A binder for this site on Adhaeribacter phosphoribosylpyrophosphate synthetase had to cover a chemically mixed surface, where aliphatic side chains from helices and strands lay among charged and hydroxyl-bearing ones. Burying nonpolar surface favors association, but burying a polar group without a partner opposes it. All structures and effects described here were computed, and remain unverified by experiment.

The target sequence was: MNINDPIAQVVQDLRNRGYIHTFIMQNHGIYCPELSQEVPAEQLTLVEAHHVDGPVADAANTHEVFAVTTSDQVKGIMLDTYSEYDAAEFAELFGRINKAQTAQA

The starting binder, a helical protein of 77 residues, was: SYEERLRKAEELVREIKREILERFARGEDISLEEAEAMISRVKPYLSEEEYADVFMYMIIFWQIARAAFLRRLRRAQ

Predicted starting complex, target first:
């Protein structure tokens, strides 16, 4: 499948490096639809952060695309899906995620 | 036939992306379960591995579009 936009390119690159799962922040936790499982935030480690332009013109803003791993060696991608309006609700959950000391330069 | 299936899948992906954006533009939310159902329409045209690639991309697309929608909704009060 050939999907040509900035997000698709970042996603394909990460998939080629083994990040083949999606981690979605929802109300009470983090959900992986590919595995149909919730994952405790404390079990995730944020390894890389990529700034990518948004896919639509009226949303011309950058998004952070995070490469993450679980304690069980599951590799996936997590996005910053909250607006600044939701920052307080998001920050509590995001704060539980481990951050690698030398996140991707 | 293989090329025909991939072409059909690409057309459907574009259609689903448009449907997602149009629904958000109308002020309608799309839950994860609804997004999964919309994306699954591509499944018959793809192998398991091809579908896994498309599924991940489409979930990411939906997340970004939904975040923008929720931001607009909250600011509109």
């Amino acid at each position: 499948m050939n999907i040509n936009d900035p997000i698709a390119q970042v996603v394909q690159d990460l998939r080629n490096r083994g990040y083949i799962h999606t981690f979605i922040m929802q109300n009470h936790g983090i959900y992986c639809p590919e595995l149909s499982q919730e994952v405790p935030a404390e079990q995730l480690t944020l390894v890389e952060a990529h700034h990518v332009d948004g896919p639509v013109a009226d949303a011309a803003n950058t998004h952070e695309v995070f490469a993450v791993t679980t304690s069980d060696q599951v590799k996936g991608i997590m996005l910053d899906t909250y607006s600044e309006y939701d920052a307080a609700e998001f920050a509590e959950l995001f704060g539980r995620i481990n951050k690698a000391q030398t996140a991707q330069a | 036939s293989y090329e025909e299936r991939l072409r059909k899948a690409e057309e459907l992906v574009r259609e689903i992306k448009r449907e997602i954006l149009e629904r958000f533009a109308r002020g309608e939310d799309i839950s994860l379960e609804e997004a999964e159902a919309m994306i699954s329409r591509v499944k018959p045209y793809l192998s398991e591995e091809e579908y896994a690639d498309v599924f991940m991309y489409m979930i990411i697309f939906w997340q970004i579009a939904r975040a923008a929608f929720l931001r607009r909704l909250r600011r509109a009060q």

Most binder contacts came from its third helix. Each variant was compared with the parent sequence, meaning the best design up to that point. Mutations always refer to the binder.

The first variant combined E36Y, M56E and R72N. Binder M56 had packed against target V11, R15, I20 and I77, while E36 and R72 only grazed the target. The predicted affinity trailed far behind that of the parent sequence, and no reliable complex emerged. Placing a carboxylate in a largely hydrophobic pocket was the likeliest cause.

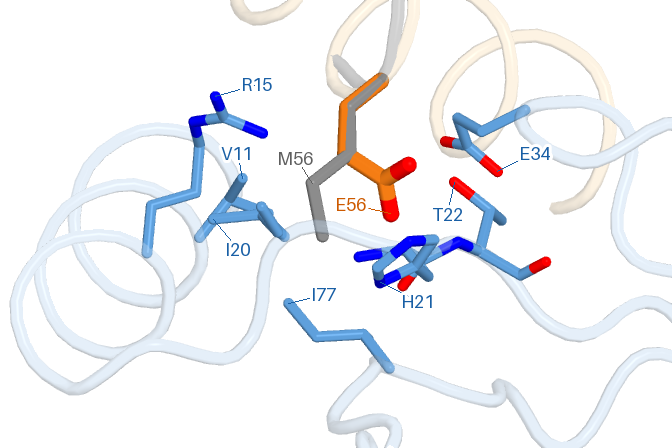
M56E laid onto the parent pose near target V11, R15, I20 and I77, with the old side chain gray, the new one orange and target residues blue. In every panel, a dashed line is a polar contact in that particular model; a bond that most other predictions lack is treated as absent in the text.

Next came Y57V, I60K and R75N. In the third helix, Y57 had touched target I3 and A8 and hydrogen-bonded to D5, I60 had met target V11 and L79, and R75 had no stable partner. Checked in silico, this looked like a severe downgrade, without a dependable pose. Valine could not supply tyrosine's hydroxyl, and lysine probably brought charge into a nonpolar patch.

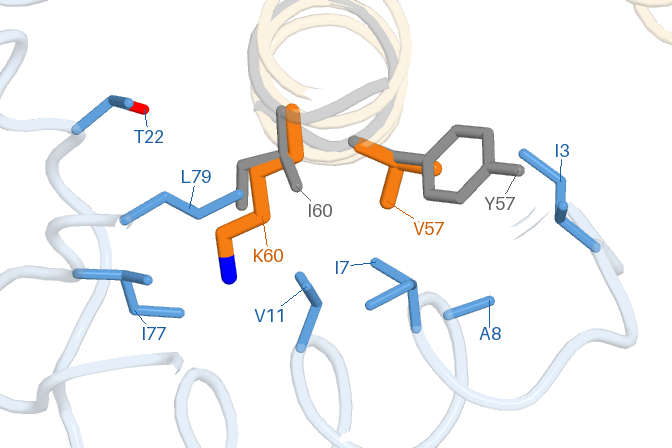
Y57V and I60K laid onto the parent pose near target I3, A8, V11 and L79.

In A52L, Q63P and R75Y, the main contact at stake was between binder Q63 and target I24; A52 only brushed target R15. Upon these mutations, the complex was predicted to form much less readily. P63 scarcely reached target L79 and T81, and the other two residues gained nothing. Proline, lacking an amide hydrogen, may have disturbed the third helix.

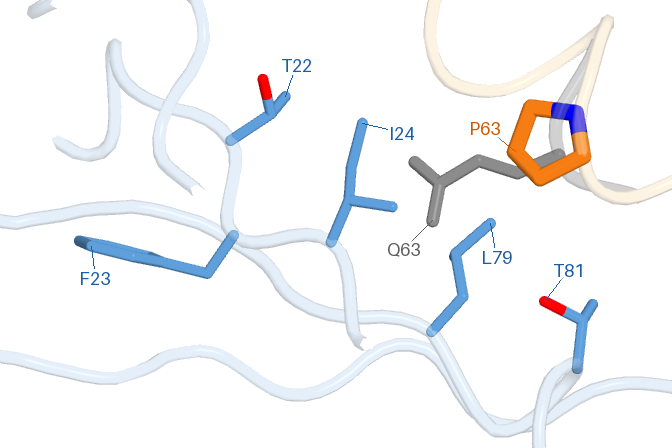
Q63P beside target I24, L79 and T81.

V54F, F55K and R71N replaced residues that had rested on target M1, on P33 and E34, and on S83, respectively. The binder bearing them was expected to stick far worse than the parent sequence. Its pose shifted, and none of the new side chains held a steady contact. Losing the ring that covered target P33 plausibly contributed.

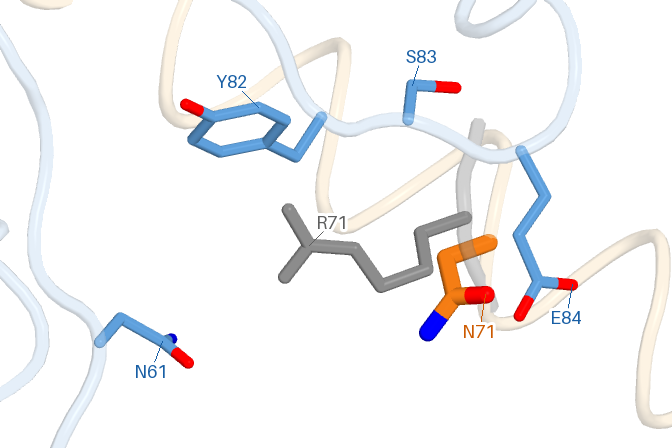
R71N near target Y82, S83 and E84.

Another variant carried D53N, Q63I and L70K. Binder D53 had formed a salt bridge with target R15, Q63 had lain against target I24, and L70 had no regular contact. The model suggested higher affinity than before, and this became the parent sequence. N53 hydrogen-bonded to target R15, I63 spanned target I24 and T81, and K70 packed on target Y85. Broader nonpolar coverage may have helped, although no mutation could be credited alone.

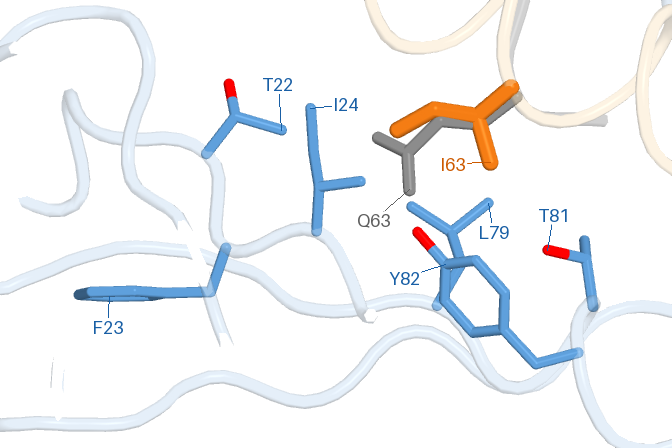
Q63I among target I24, L79 and T81.

Y57K, W62N and A67F followed along the third helix. Y57 had engaged target D5 and A8, W62 had skimmed target I24, and A67 had sat against target T81. Carrying these mutations, the binder was predicted to attach far less firmly, with no credible pose. Two aromatic rings were gone, and phenylalanine may have been too large for alanine's place.

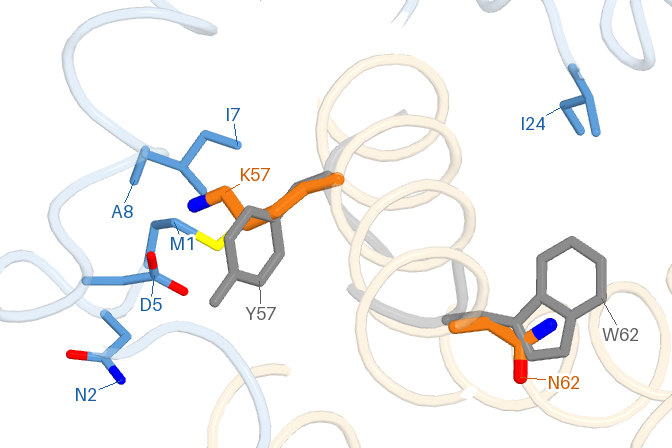
Y57K and W62N laid onto the parent pose near target D5, A8 and I24.

L21F, A52Y and N53D altered a first-helix leucine touching target A57 and D58, an alanine grazing target R15, and the asparagine bonded to that arginine. The computed affinity fell well short of the parent's. F21 lost contact, but D53 restored the salt bridge, and Y52 packed on target I20, H21 and E34, hydrogen-bonding to H21. These contacts did not explain the decline.

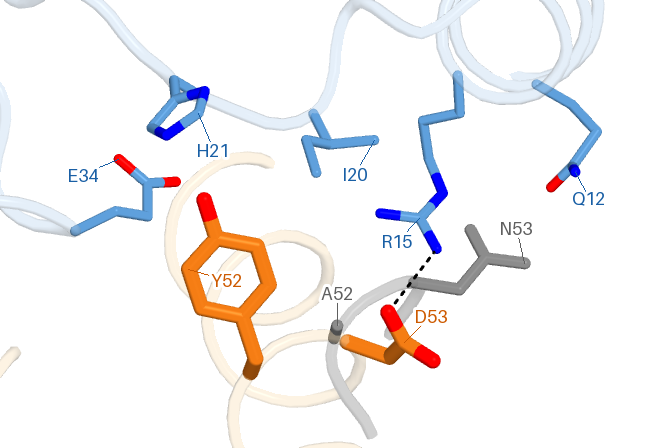
N53D and A52Y near target R15, I20, H21 and E34.

L21H, L32F and I64V changed a residue in each helix. L21 had touched target A57 and D58, L32 had covered target I24 and Y31, and I64 had nestled among target I7, V56, A57, H63 and L79. In silico, the variant looked much weaker and found no trustworthy pose. Valine, one carbon shorter than isoleucine, may have underfilled its pocket.

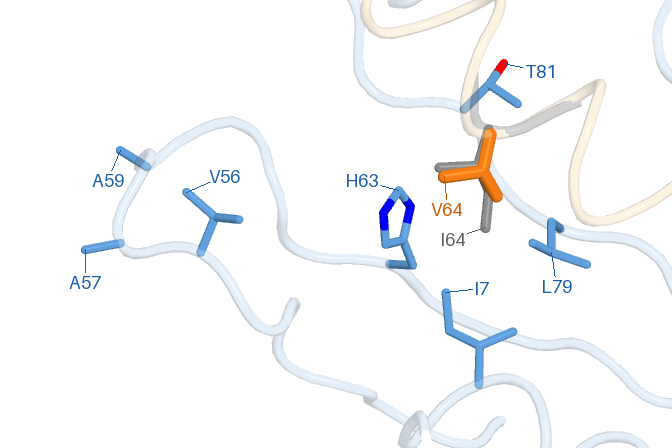
I64V among target I7, V56, H63 and L79.

With E49D, F61N and A67D, the affected contacts were binder F61 on target A57 and binder A67 on target T81; E49 had none that persisted. The modelled complex formed far less readily, and its geometry was uncertain. Like phenylalanine earlier, aspartate may have crowded position 67, while also bringing negative charge near target E84.

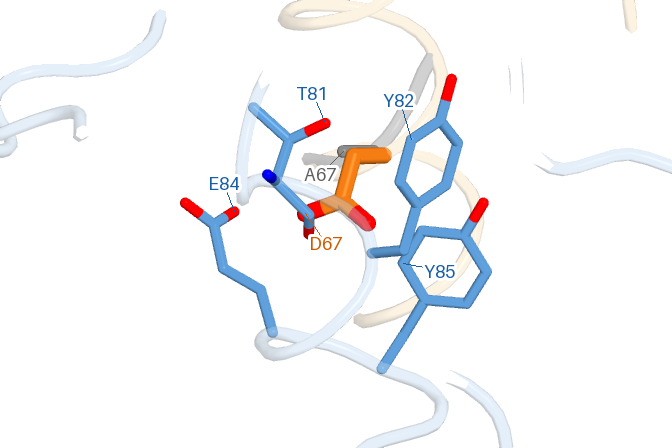
A67D laid onto the parent pose near target T81, E84 and Y85.

E10Y, F55N and R71K were then combined. Binder E10 had brushed target M1, F55 had covered target P33 and E34, and R71 had lain against target E84. This binder was predicted to stick much worse than its parent and lacked a reliable pose. Lysine preserved the charge at position 71, so loss of the phenyl ring was the more obvious suspect.

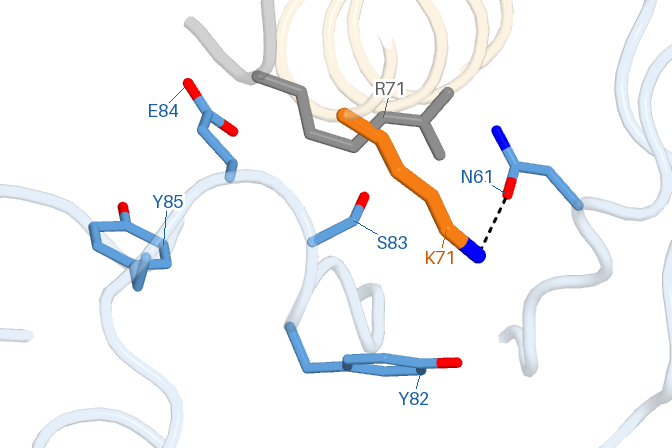
R71K near target S83, E84 and Y85.

N53Q, M56Y and I60Y enlarged three central residues. N53 had bonded to target R15, M56 had occupied the adjoining pocket, and I60 had touched target V11, I77 and L79. The model suggested a steep fall in affinity and offered no convincing complex. Two rigid rings probably could not fit where aliphatic chains had packed.

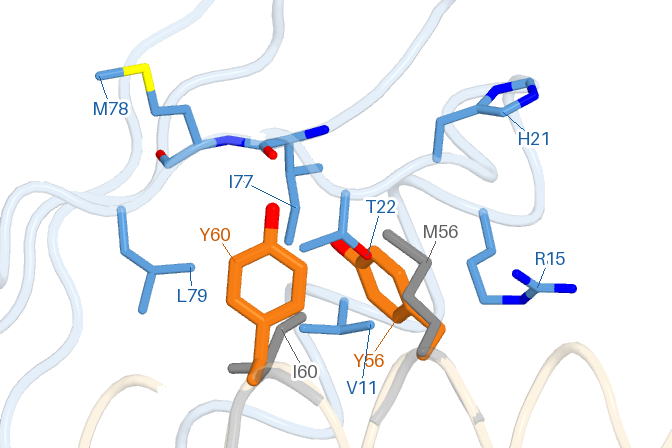
M56Y and I60Y laid onto the parent pose near target V11, R15, I77 and L79.

L21E, L32V and M38K involved the first two helices. L21 had contacted target A57 and D58, L32 had contacted target I24 and Y31, and M38 had no steady partner. Carrying them, the binder was expected to attach more firmly, and it became the parent sequence. E21 and K38 made no lasting contact, and V32 retained only target Y31. However, binder E36 now hydrogen-bonded to target Y31 and packed on P33, while binder Y57 reached target V11. The smaller valine may have let the second helix settle differently.

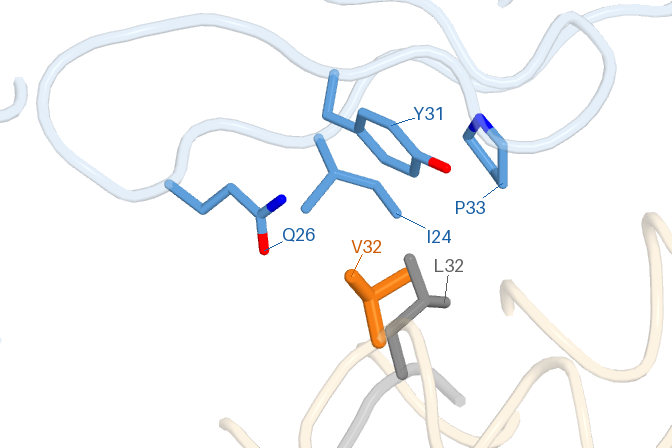
L32V beside target I24, Y31 and P33.

K17F, F55M and K70E came next. Binder K17 had grazed target M1, F55 had rested on target P33 and E34, and K70 on target Y85. The predicted affinity lagged far behind the parent's, with no dependable pose. Methionine may have been a poor substitute for a flat ring, and E70 could have repelled target E84.

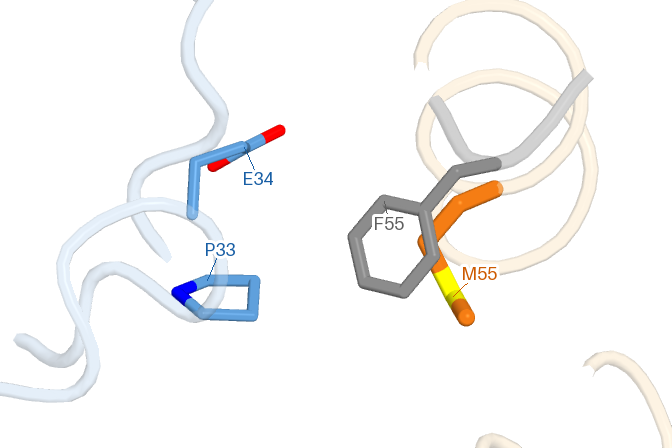
F55M beside target P33 and E34.

In L6K, V32L and K70L, binder V32 had touched target Y31, K70 had touched target Y85, and L6 had no stable contact. Checked in silico, the variant looked about equal, and the parent was retained. L32 regained target I24, but binder E36 lost target Y31 and P33, perhaps an even exchange. L70 still packed on target Y85, suggesting that this contact did not require a charge.

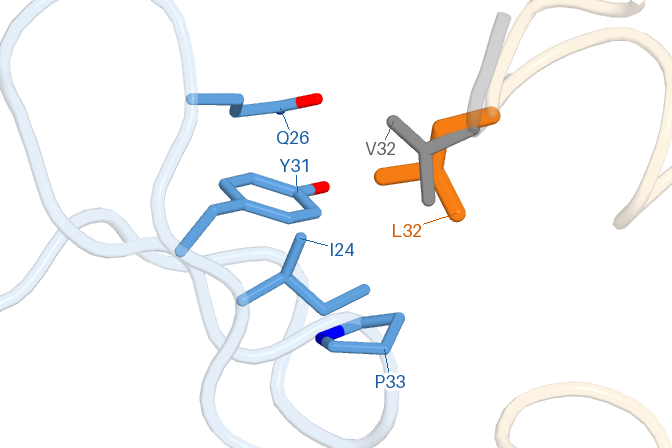
V32L beside target I24, Y31 and P33.

E36Y, I63A and R71Q replaced the glutamate bonded to target Y31, the isoleucine covering target I24, L79 and T81, and an arginine now salt-bridged to target E84. The complex was predicted to form less readily. The pose moved, Y36 lost contact, and A63 and Q71 only brushed target L79 and A60, respectively. Lost packing and lost polar pairing probably both mattered.

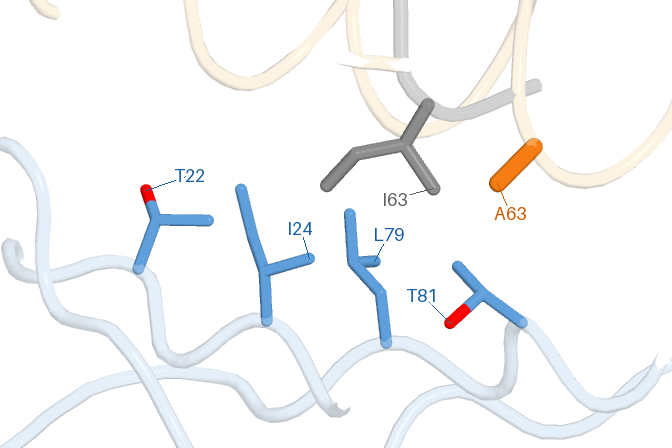
I63A near target I24, L79 and T81.

A52L, F55P and I64V were also tried. Binder A52 had skimmed target R15, F55 had covered target P33 and E34, and I64 had met target I7 and L79. The resulting binder was expected to stick far worse than the parent. L52 made a backbone hydrogen bond with target R15, but P55 lost contact and V64 hardly reached its partners. Reduced packing and a proline within the helix were plausible causes.

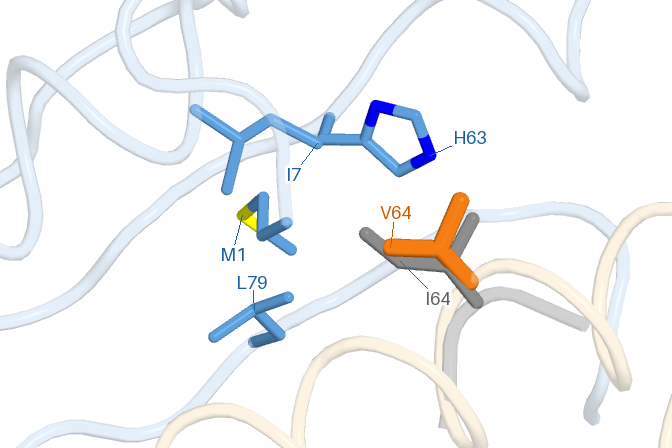
I64V near target I7, H63 and L79.

E36D, F55M and M56I altered the binder's contacts with target Y31 and P33, with P33 and E34, and with R15, I20 and I77, respectively. The model suggested much lower affinity than before. D36 and M55 kept the old partners, but the pose shifted, I56 lay on target V11 and T22 instead, and binder Y57 lost target V11 and its hydrogen bond to Q12. Branched isoleucine may have been unable to follow methionine into its pocket.

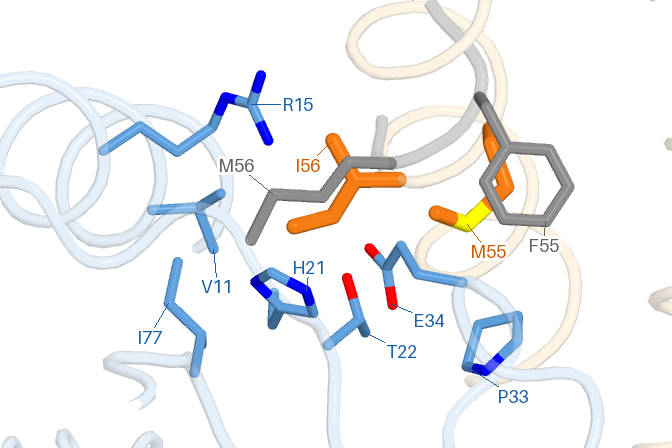
M56I and F55M near target V11, R15, T22, P33, E34 and I77.

The best design overall carried L21E, L32V, M38K, D53N, Q63I and L70K. It was predicted to bind better than the starting design, with a confidently modelled interface.

Its sequence was: SYEERLRKAEELVREIKREIEERFARGEDISVEEAEAKISRVKPYLSEEEYANVFMYMIIFWIIARAAFKRRLRRAQ

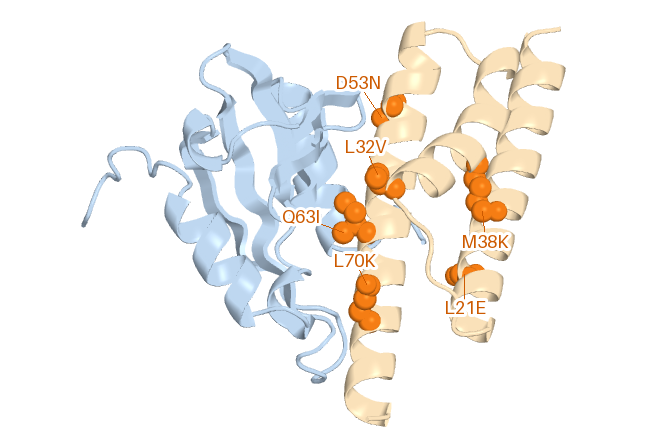
The final complex, with the target pale blue, the binder pale orange and side chains differing from the start as orange spheres.

Because mutations came in groups, the preferences at individual positions remained inferences. The predictions favored a hydrophobic core on the binder's third helix: flexible M56 against target I20 and I77, and isoleucines at 60, 63 and 64 over target I7, V11, I24 and L79. They also favored aromatic F55 on target P33, Y57 packing on target A8 and V11 and hydrogen-bonding to Q12, and small A67 against target T81.

At the rim, they favored polar binder residues with partners: N53 with target R15, E36 with target Y31, and R71 with target E84. Valine or leucine served at binder position 32, and lysine or leucine at 70. The predictions disfavored charges or bulky rings in the aliphatic core, shortened isoleucines, prolines in the third helix, and replacement of F55 or Y57.